User: What surface does this nanobody cover on its target, an SbsA Ig-like domain-containing protein from Alteromonadales?

Target: MKSVKTLAIISALFVSTVVSANPLTLKDINPVVISSSPLAGTPTVDPSTNEITVTFSSNMMTNKMWSVVKLNNGNFPQITGDVYFKEDSRTFVIPVKLKADTVYAFSINSKNKKGFKGVNGKSVQPYIISFKTAGKA

Starting nanobody: EVQLVESGGGVVQPGGSLRLSCAASGFPFKHFSMSWVRQAPGKGPEWVSSIYGRDGSTLYADSVKGRFTISRDNSKNTLYLQMNSLRPEDTALYYCAKESGMDGGVDYSSQGTLVTVSS

Folding the sequences together gives this model.
């Protein structure tokens, strides 16, 4: 039976039936964001920062499979070139130009836009990245 | 402002060839992936081909593989589509698009050039 992957989610995951043959591993669950640069929530990002990175918990599908979603309550950064995954297949890069003294916010996937997927075919759980750039004065 | 101006459409017999061009301005062309999209009369848009900005690698819809070739000339800020072995079902409005890269879609597209394949 190959569907143990879905049964591995922690809150619904107590339904695991076989201990030794199919332990819970990261490749059995939805990928999550594990870090970003700038770190989400940072209030004093250097406005000369020229890229945003997002690192995922497992290997990702990389061939045009992503959804970076604009939010109503934050500015969206100017994109200065193609977005891409690094060679590690886990780090997504967004080339940007940022303004000083500006709050930015966007989402990795959303309820309706689930383009970020792990190689297991499971979508990244939605994750908000927000930060504020420092002032120039 | 971003501008995309396509040319090269026309009427051609089945089995014939056409080369479409798309002149781009207003953005750093070489850093962005570009696409060709087509829309047949009464149908929705269909992705045809893409070329990556970073490494120039190419992707094709199954319906055009082996017959169409996407290319770009970064020194002229120009995108090309060489269409060979054309079929009546290739009849469509063809337009070029600048990919956004962020929401899985296109943020700018041209007005389109009509390609008609009929005898």
């Amino acid at each position: 039976m190959k569907s143990v992957k879905t049964l591995a989610i922690i809150s619904a995951l107590f339904v695991s039936t076989v201990v030794s043959a199919n332990p819970l591993t990261l490749k059995d669950i939805n990928p999550v964001v594990i870090s970003s640069s700038p770190l989400a929530g940072t209030p004093t990002v250097d406005p000369s920062t020229n890229e945003i990175t997002v690192t995922f918990s497992s290997n990702m599908m990389t061939n045009k499979m992503w959804s970076v979603v604009k939010l109503n309550n934050g500015n969206f950064p100017q994109i200065t070139g193609d977005v891409y995954f690094k060679e590690d297949s886990r780090t997504f890069v967004i080339p940007v130009k940022l303004k000083a003294d500006t709050v930015y916010a966007f989402s990795i996937n959303s309820k309706n836009k689930k383009g970020f997927k792990g190689v297991n075919g499971k979508s990244v759980q939605p994750y908000i990245i927000s930060f504020k750039t420092a002032g120039k004065a | 402002e971003v501008q995309l101006v396509e040319s090269g459409g026309g009427v051609v017999q089945p089995g014939g060839s056409l080369r479409l061009s798309c002149a781009a301005s207003g953005f750093p062309f070489k850093h962005f992936s570009m696409s060709w999209v087509r829309q047949a009369p009464g149908k929705g848009p269909e992705w045809v081909s893409s070329i990556y900005g970073r490494d120039g690698s190419t992707l094709y819809a199954d319906s055009v593989k082996g017959r169409f070739t996407i290319s770009r000339d970064n020194s002229k800020n120009t995108l090309y589509l060489q269409m060979n072995s054309l079929r009546p079902e290739d009849t469509a409005l063809y337009y070029c698009a600048k990919e956004s890269g962020m929401d899985g879609g296109v943020d700018y597209s041209s007005q389109g050039t009509l390609v008609t394949v009929s005898s």

Advisor: It covers a patch of loops, where the target offers charged Lys64 and Asp82, hydrophobic Phe76 and Ile79, aromatic Tyr84, and accessible backbone at Trp66, Val68 and Thr80 through Asp82. Numbering runs sequentially along each chain, without an antibody scheme. The structures are computed, so every effect on binding is a prediction rather than a measurement.

User: What does mutating the binder's Ser33 to Arg do?

Advisor: It is predicted to weaken binding. Ser33 hydrogen bonds to target Asp82 through both backbone and side chain, while the Arg variant has no reliable bound model. Arginine could complement the charge, but its bulk may not fit where a small hydroxyl does.

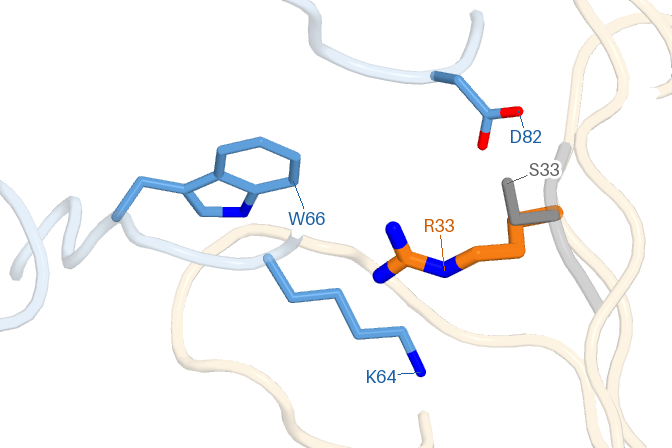
Ser33 to Arg near target Lys64, Trp66 and Asp82, with the old side chain gray, the new one orange and target residues blue. Dashes in these pictures mark polar contacts in a single prediction; only those that persist from model to model count as bonds in the text.

User: And His31 to Arg in the binder?

Advisor: Predicted binding is essentially unchanged, so the starting design remains the current lead. Either residue bonds backbone to backbone with target Asp82, which may explain the tolerance. Binder Tyr52 gains a hydrogen bond to target Asn63, without evident benefit.

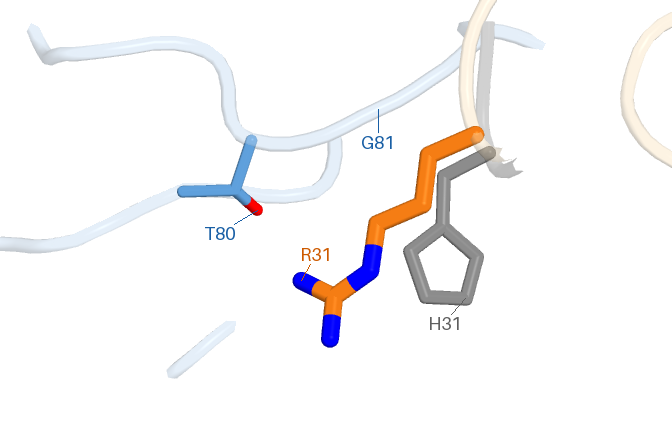
His31 to Arg, beside target Thr80 and Gly81.

User: How about binder Arg54 to Thr?

Advisor: This mutation is predicted to weaken binding. Arg54 lies against target Tyr84, and with threonine the nanobody's placement becomes uncertain. A short, branched side chain may be unable to reach the ring.

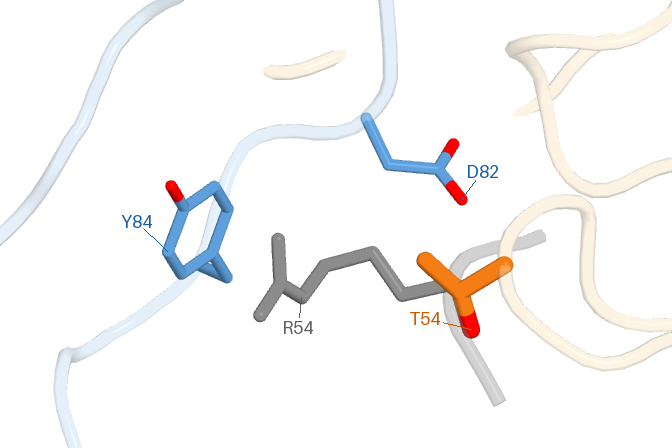
Arg54 to Thr, with target Asp82 and Tyr84.

User: What happens with binder Ser100 to Lys?

Advisor: Binding is expected to weaken. Ser100 has no consistent contact with the target, and the Lys variant yields no dependable complex, so the contacts do not explain this result.

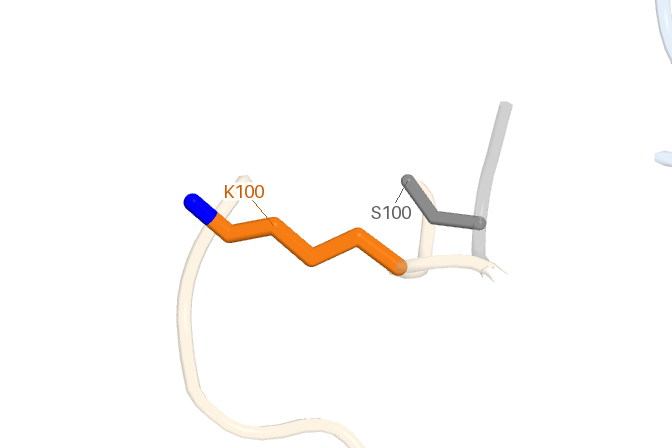
Ser100 to Lys, overlaid on the earlier design's pose, with no target residue near enough to draw.

User: What if the binder's Phe32 goes to Tyr?

Advisor: The prediction is weaker binding. Phe32 rests on target Thr80 and Gly81, whereas the Tyr variant cannot be placed with confidence. The added hydroxyl may be costly to bury without a hydrogen bonding partner.

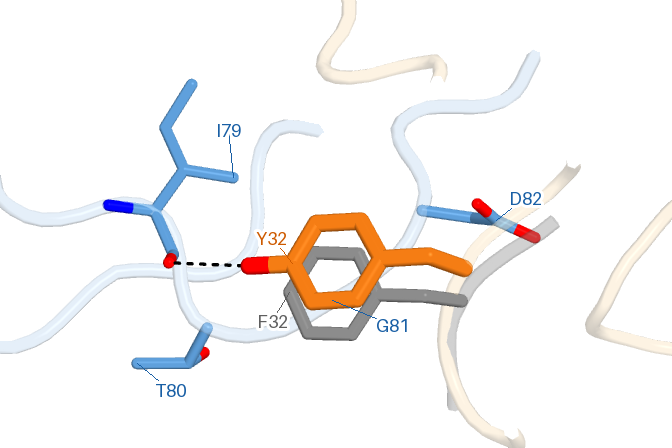
Phe32 to Tyr, alongside target Ile79, Thr80, Gly81 and Asp82.

User: How does binder Arg54 to Ile fare?

Advisor: It is predicted to weaken binding. Arginine's contact with target Tyr84 gives way to an unresolved binding mode. Isoleucine is more hydrophobic than threonine but also branches near the backbone, suggesting that hydrophobicity cannot replace arginine's shape or charge.

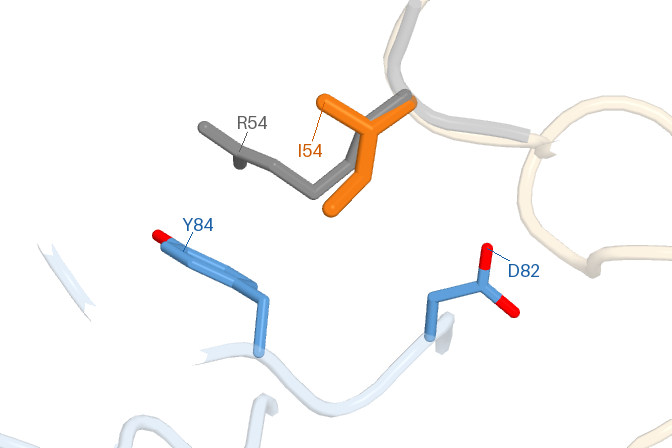
Arg54 to Ile, next to target Asp82 and Tyr84.

User: And binder Phe32 to Ile?

Advisor: Modelled binding weakens. The ring that covers target Thr80 and Gly81 is gone, and no trustworthy arrangement emerges. Glycine leaves its backbone exposed, and a flat face probably lies on that surface better than a branched chain.

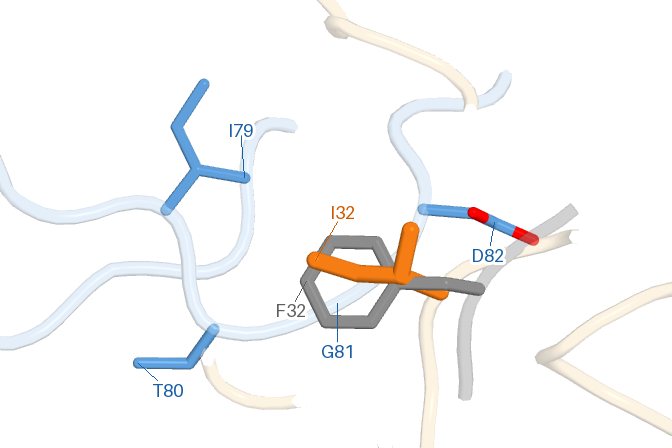
Phe32 to Ile, by the target stretch from Ile79 to Asp82.

User: What about Arg54 to Trp in the binder?

Advisor: This variant is predicted to bind more weakly. Tryptophan could in principle stack on target Tyr84 in arginine's place, but the complex is too uncertain to show that. A large, flat side chain alone seems insufficient here.

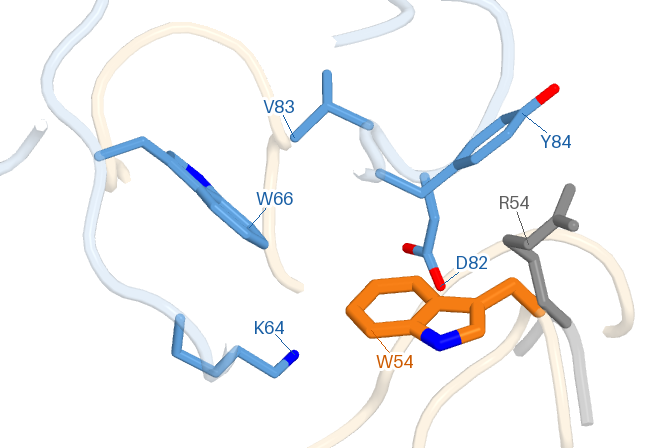
Arg54 to Trp, overlaid on the earlier design's pose, with target Lys64, Trp66, Asp82, Val83 and Tyr84.

User: What does binder Tyr52 to Ser do?

Advisor: It is predicted to strengthen binding, and this variant becomes the current lead. Tyr52 leans on target Lys64, while Ser52 only grazes target Asp82. Binder Arg54, however, now settles against Asp82 as well. Removing the bulky ring may let this binder loop sit closer to the aspartate.

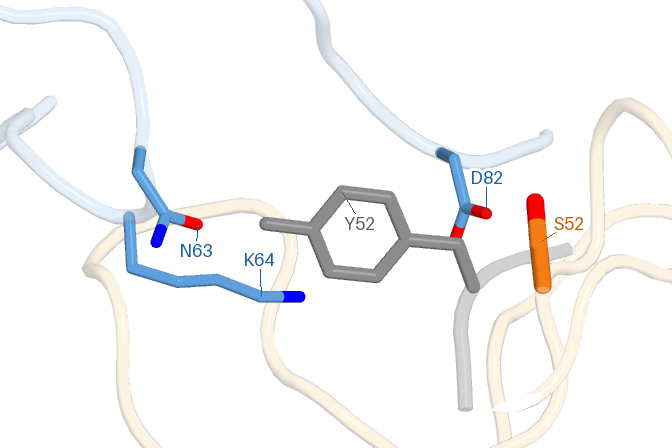
Tyr52 to Ser, among target Asn63, Lys64 and Asp82.

User: With Ser52 carried forward, what about binder Gly53 to Asn?

Advisor: Binding is predicted to weaken sharply. The Gly53 backbone hydrogen bonds to target Asp82, and the Asn variant has no well-defined bound position. A side chain here may crowd the aspartate or disfavor a backbone turn that glycine adopts easily.

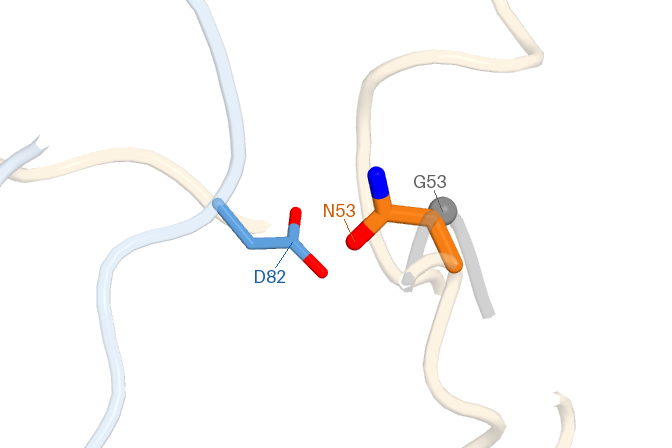
Gly53 to Asn, with target Asp82.

User: How does binder Glu99 to Asn compare?

Advisor: It is predicted to weaken binding relative to the current lead. Glu99 forms a salt bridge with target Lys64, but the shorter, neutral asparagine only brushes Lys64 and Asp82. Binder Phe32 also loses a contact with target Ile79 that it has in the current lead. The charge pair probably helps seat the surrounding interface.

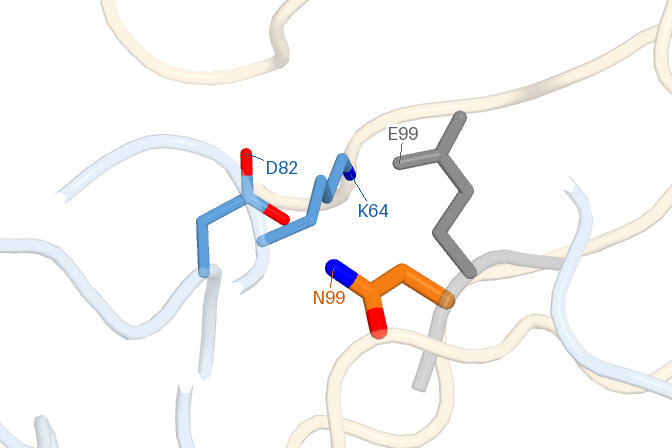
Glu99 to Asn, near target Lys64 and Asp82.

User: And binder Arg54 to Lys?

Advisor: Much weaker binding is predicted. Arg54 lies against target Asp82 and Tyr84, while the Lys variant gives no convincing complex despite keeping the charge. Taken with Thr, Ile and Trp, this suggests that the site favors arginine's combination of reach and a flat, charged tip.

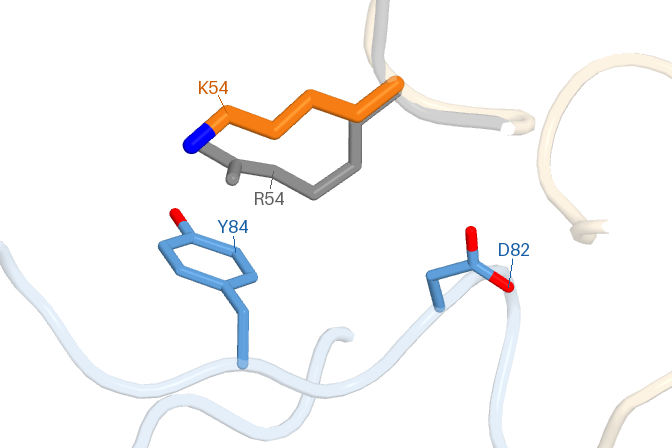
Arg54 to Lys, overlaid on the earlier design's pose, beside target Asp82 and Tyr84.

User: What follows from binder His31 to Ser?

Advisor: The mutation is predicted to weaken binding greatly. His31 makes its backbone hydrogen bond with target Asp82, and with serine the binding mode is unclear. That bond alone does not explain the loss. Since arginine is tolerated in the starting design, a larger side chain may help support the loop.

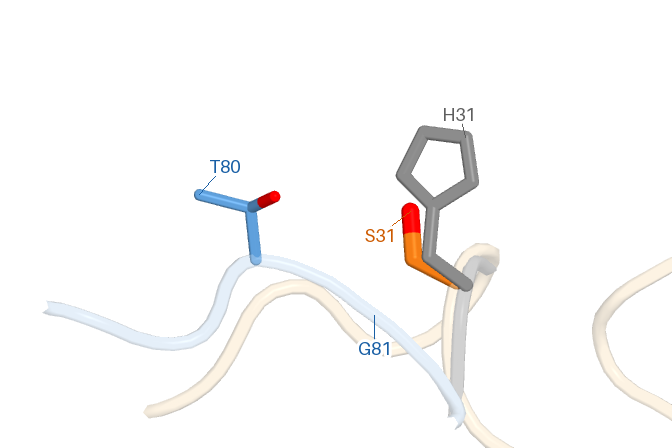
His31 to Ser, next to target Thr80 and Gly81.

User: What about Gly104 to Phe on the binder?

Advisor: A large drop in binding is expected. Gly104 just skims target Lys64 and Trp66, and the Phe variant cannot be reliably positioned. There may be no room for a ring, or the loop may depend on glycine's flexibility.

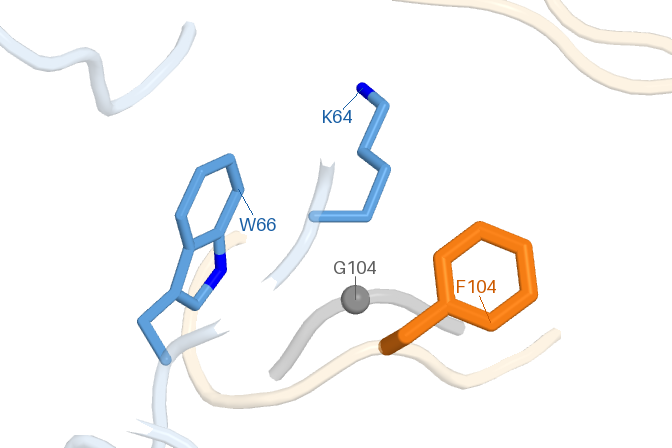
Gly104 to Phe, with target Lys64 and Trp66.

User: How does binder Phe32 to Leu do?

Advisor: It is predicted to weaken binding markedly. In the current lead, Phe32 spans target Ile79, Thr80 and Gly81, whereas leucine leaves the complex in doubt. As with isoleucine, an aliphatic group seems a poor substitute for a flat ring.

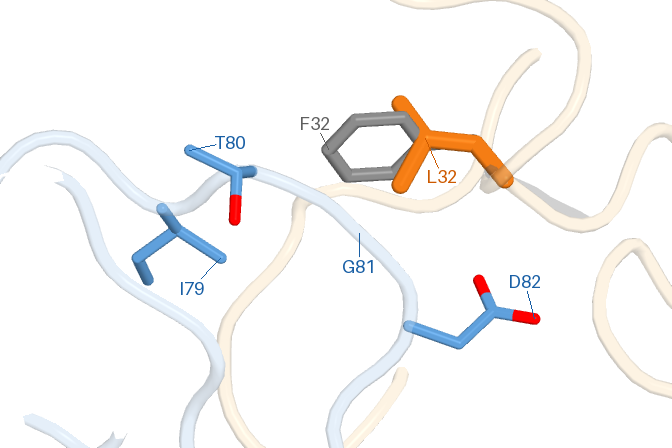
Phe32 to Leu, overlaid on the earlier design's pose, along target Ile79 to Asp82.

User: And binder Phe32 to Trp?

Advisor: It is predicted to strengthen binding greatly, making this variant the current lead. Trp32 rests on the same target residues, Ile79, Thr80 and Gly81, so new partners do not account for the gain. Its broader ring probably covers them more fully, keeping the flat face that Ile and Leu lack without tyrosine's projecting hydroxyl.

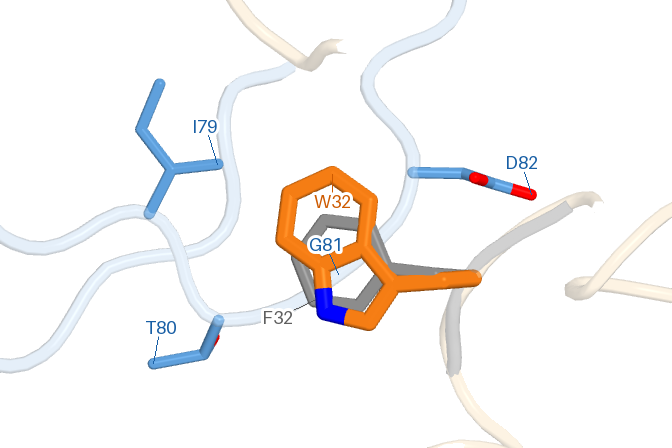
Phe32 to Trp, beside target Ile79, Thr80, Gly81 and Asp82.

User: With Trp32 and Ser52 in place, what does binder Gly101 to Pro do?

Advisor: Predicted binding strengthens, and the mutation is kept. Gly101 makes only glancing contact with target Trp66, Val68, Ile79 and Val83. Pro101 nestles against Ile79 and forms a backbone hydrogen bond to Trp66, as glycine does in the starting design. Binder Met102 also gains packing against target Val68. Proline may stiffen the loop in a suitable shape while adding nonpolar surface.

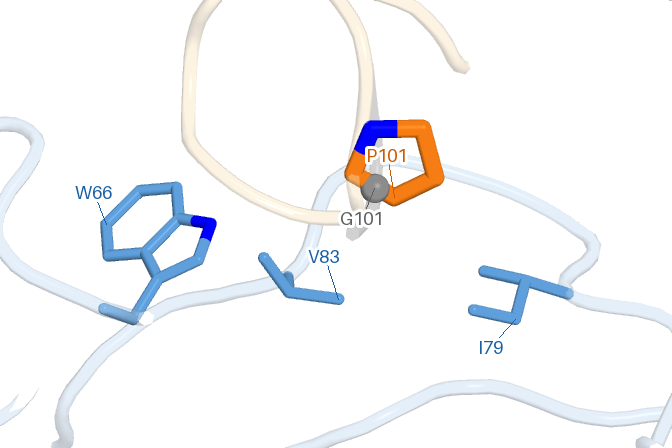
Gly101 to Pro, among target Trp66, Ile79 and Val83.

User: Which design ranks highest overall?

Advisor: The variant combining Tyr52 to Ser, Phe32 to Trp and Gly101 to Pro. It has a confidently modelled interface and is predicted to bind far more strongly than the starting design.

Its sequence: EVQLVESGGGVVQPGGSLRLSCAASGFPFKHWSMSWVRQAPGKGPEWVSSISGRDGSTLYADSVKGRFTISRDNSKNTLYLQMNSLRPEDTALYYCAKESPMDGGVDYSSQGTLVTVSS

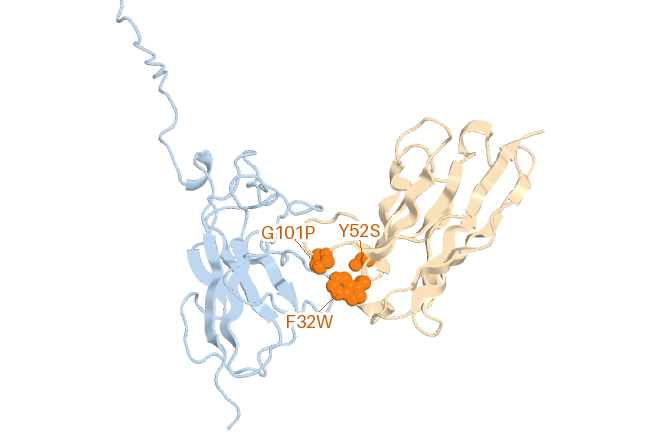
The whole final complex, with the target pale blue, the binder pale orange and side chains that differ from the start as orange spheres.

User: So what does this target want from a binder?

Advisor: The predictions favor a close fit around target Asp82, with hydrogen bonds from the binder's His31 backbone, Ser33 and Gly53. Small residues suit binder positions 33, 52 and 53, while position 31 appears to prefer something larger, such as His or Arg. Tryptophan is favored at 32, lying across target Ile79 to Asp82, along with Arg54 against target Asp82 and Tyr84, and Glu99 paired with target Lys64.

Binder Pro101 and Met102 add backbone hydrogen bonds to target Trp66 and Val68, respectively. The proline also covers target Ile79, and the methionine meets target Val68, Val69, Lys70 and Phe76, though no variant tests an alternative to it.

In the binder, the predictions argue against Arg at 33, Asn at 53, Lys at 100 and Phe at 104, all of which enlarge a small residue. They also disfavor Ser at 31, Tyr or an aliphatic side chain at 32, neutral Asn at 99, and replacing Arg54, even with a residue of the same charge.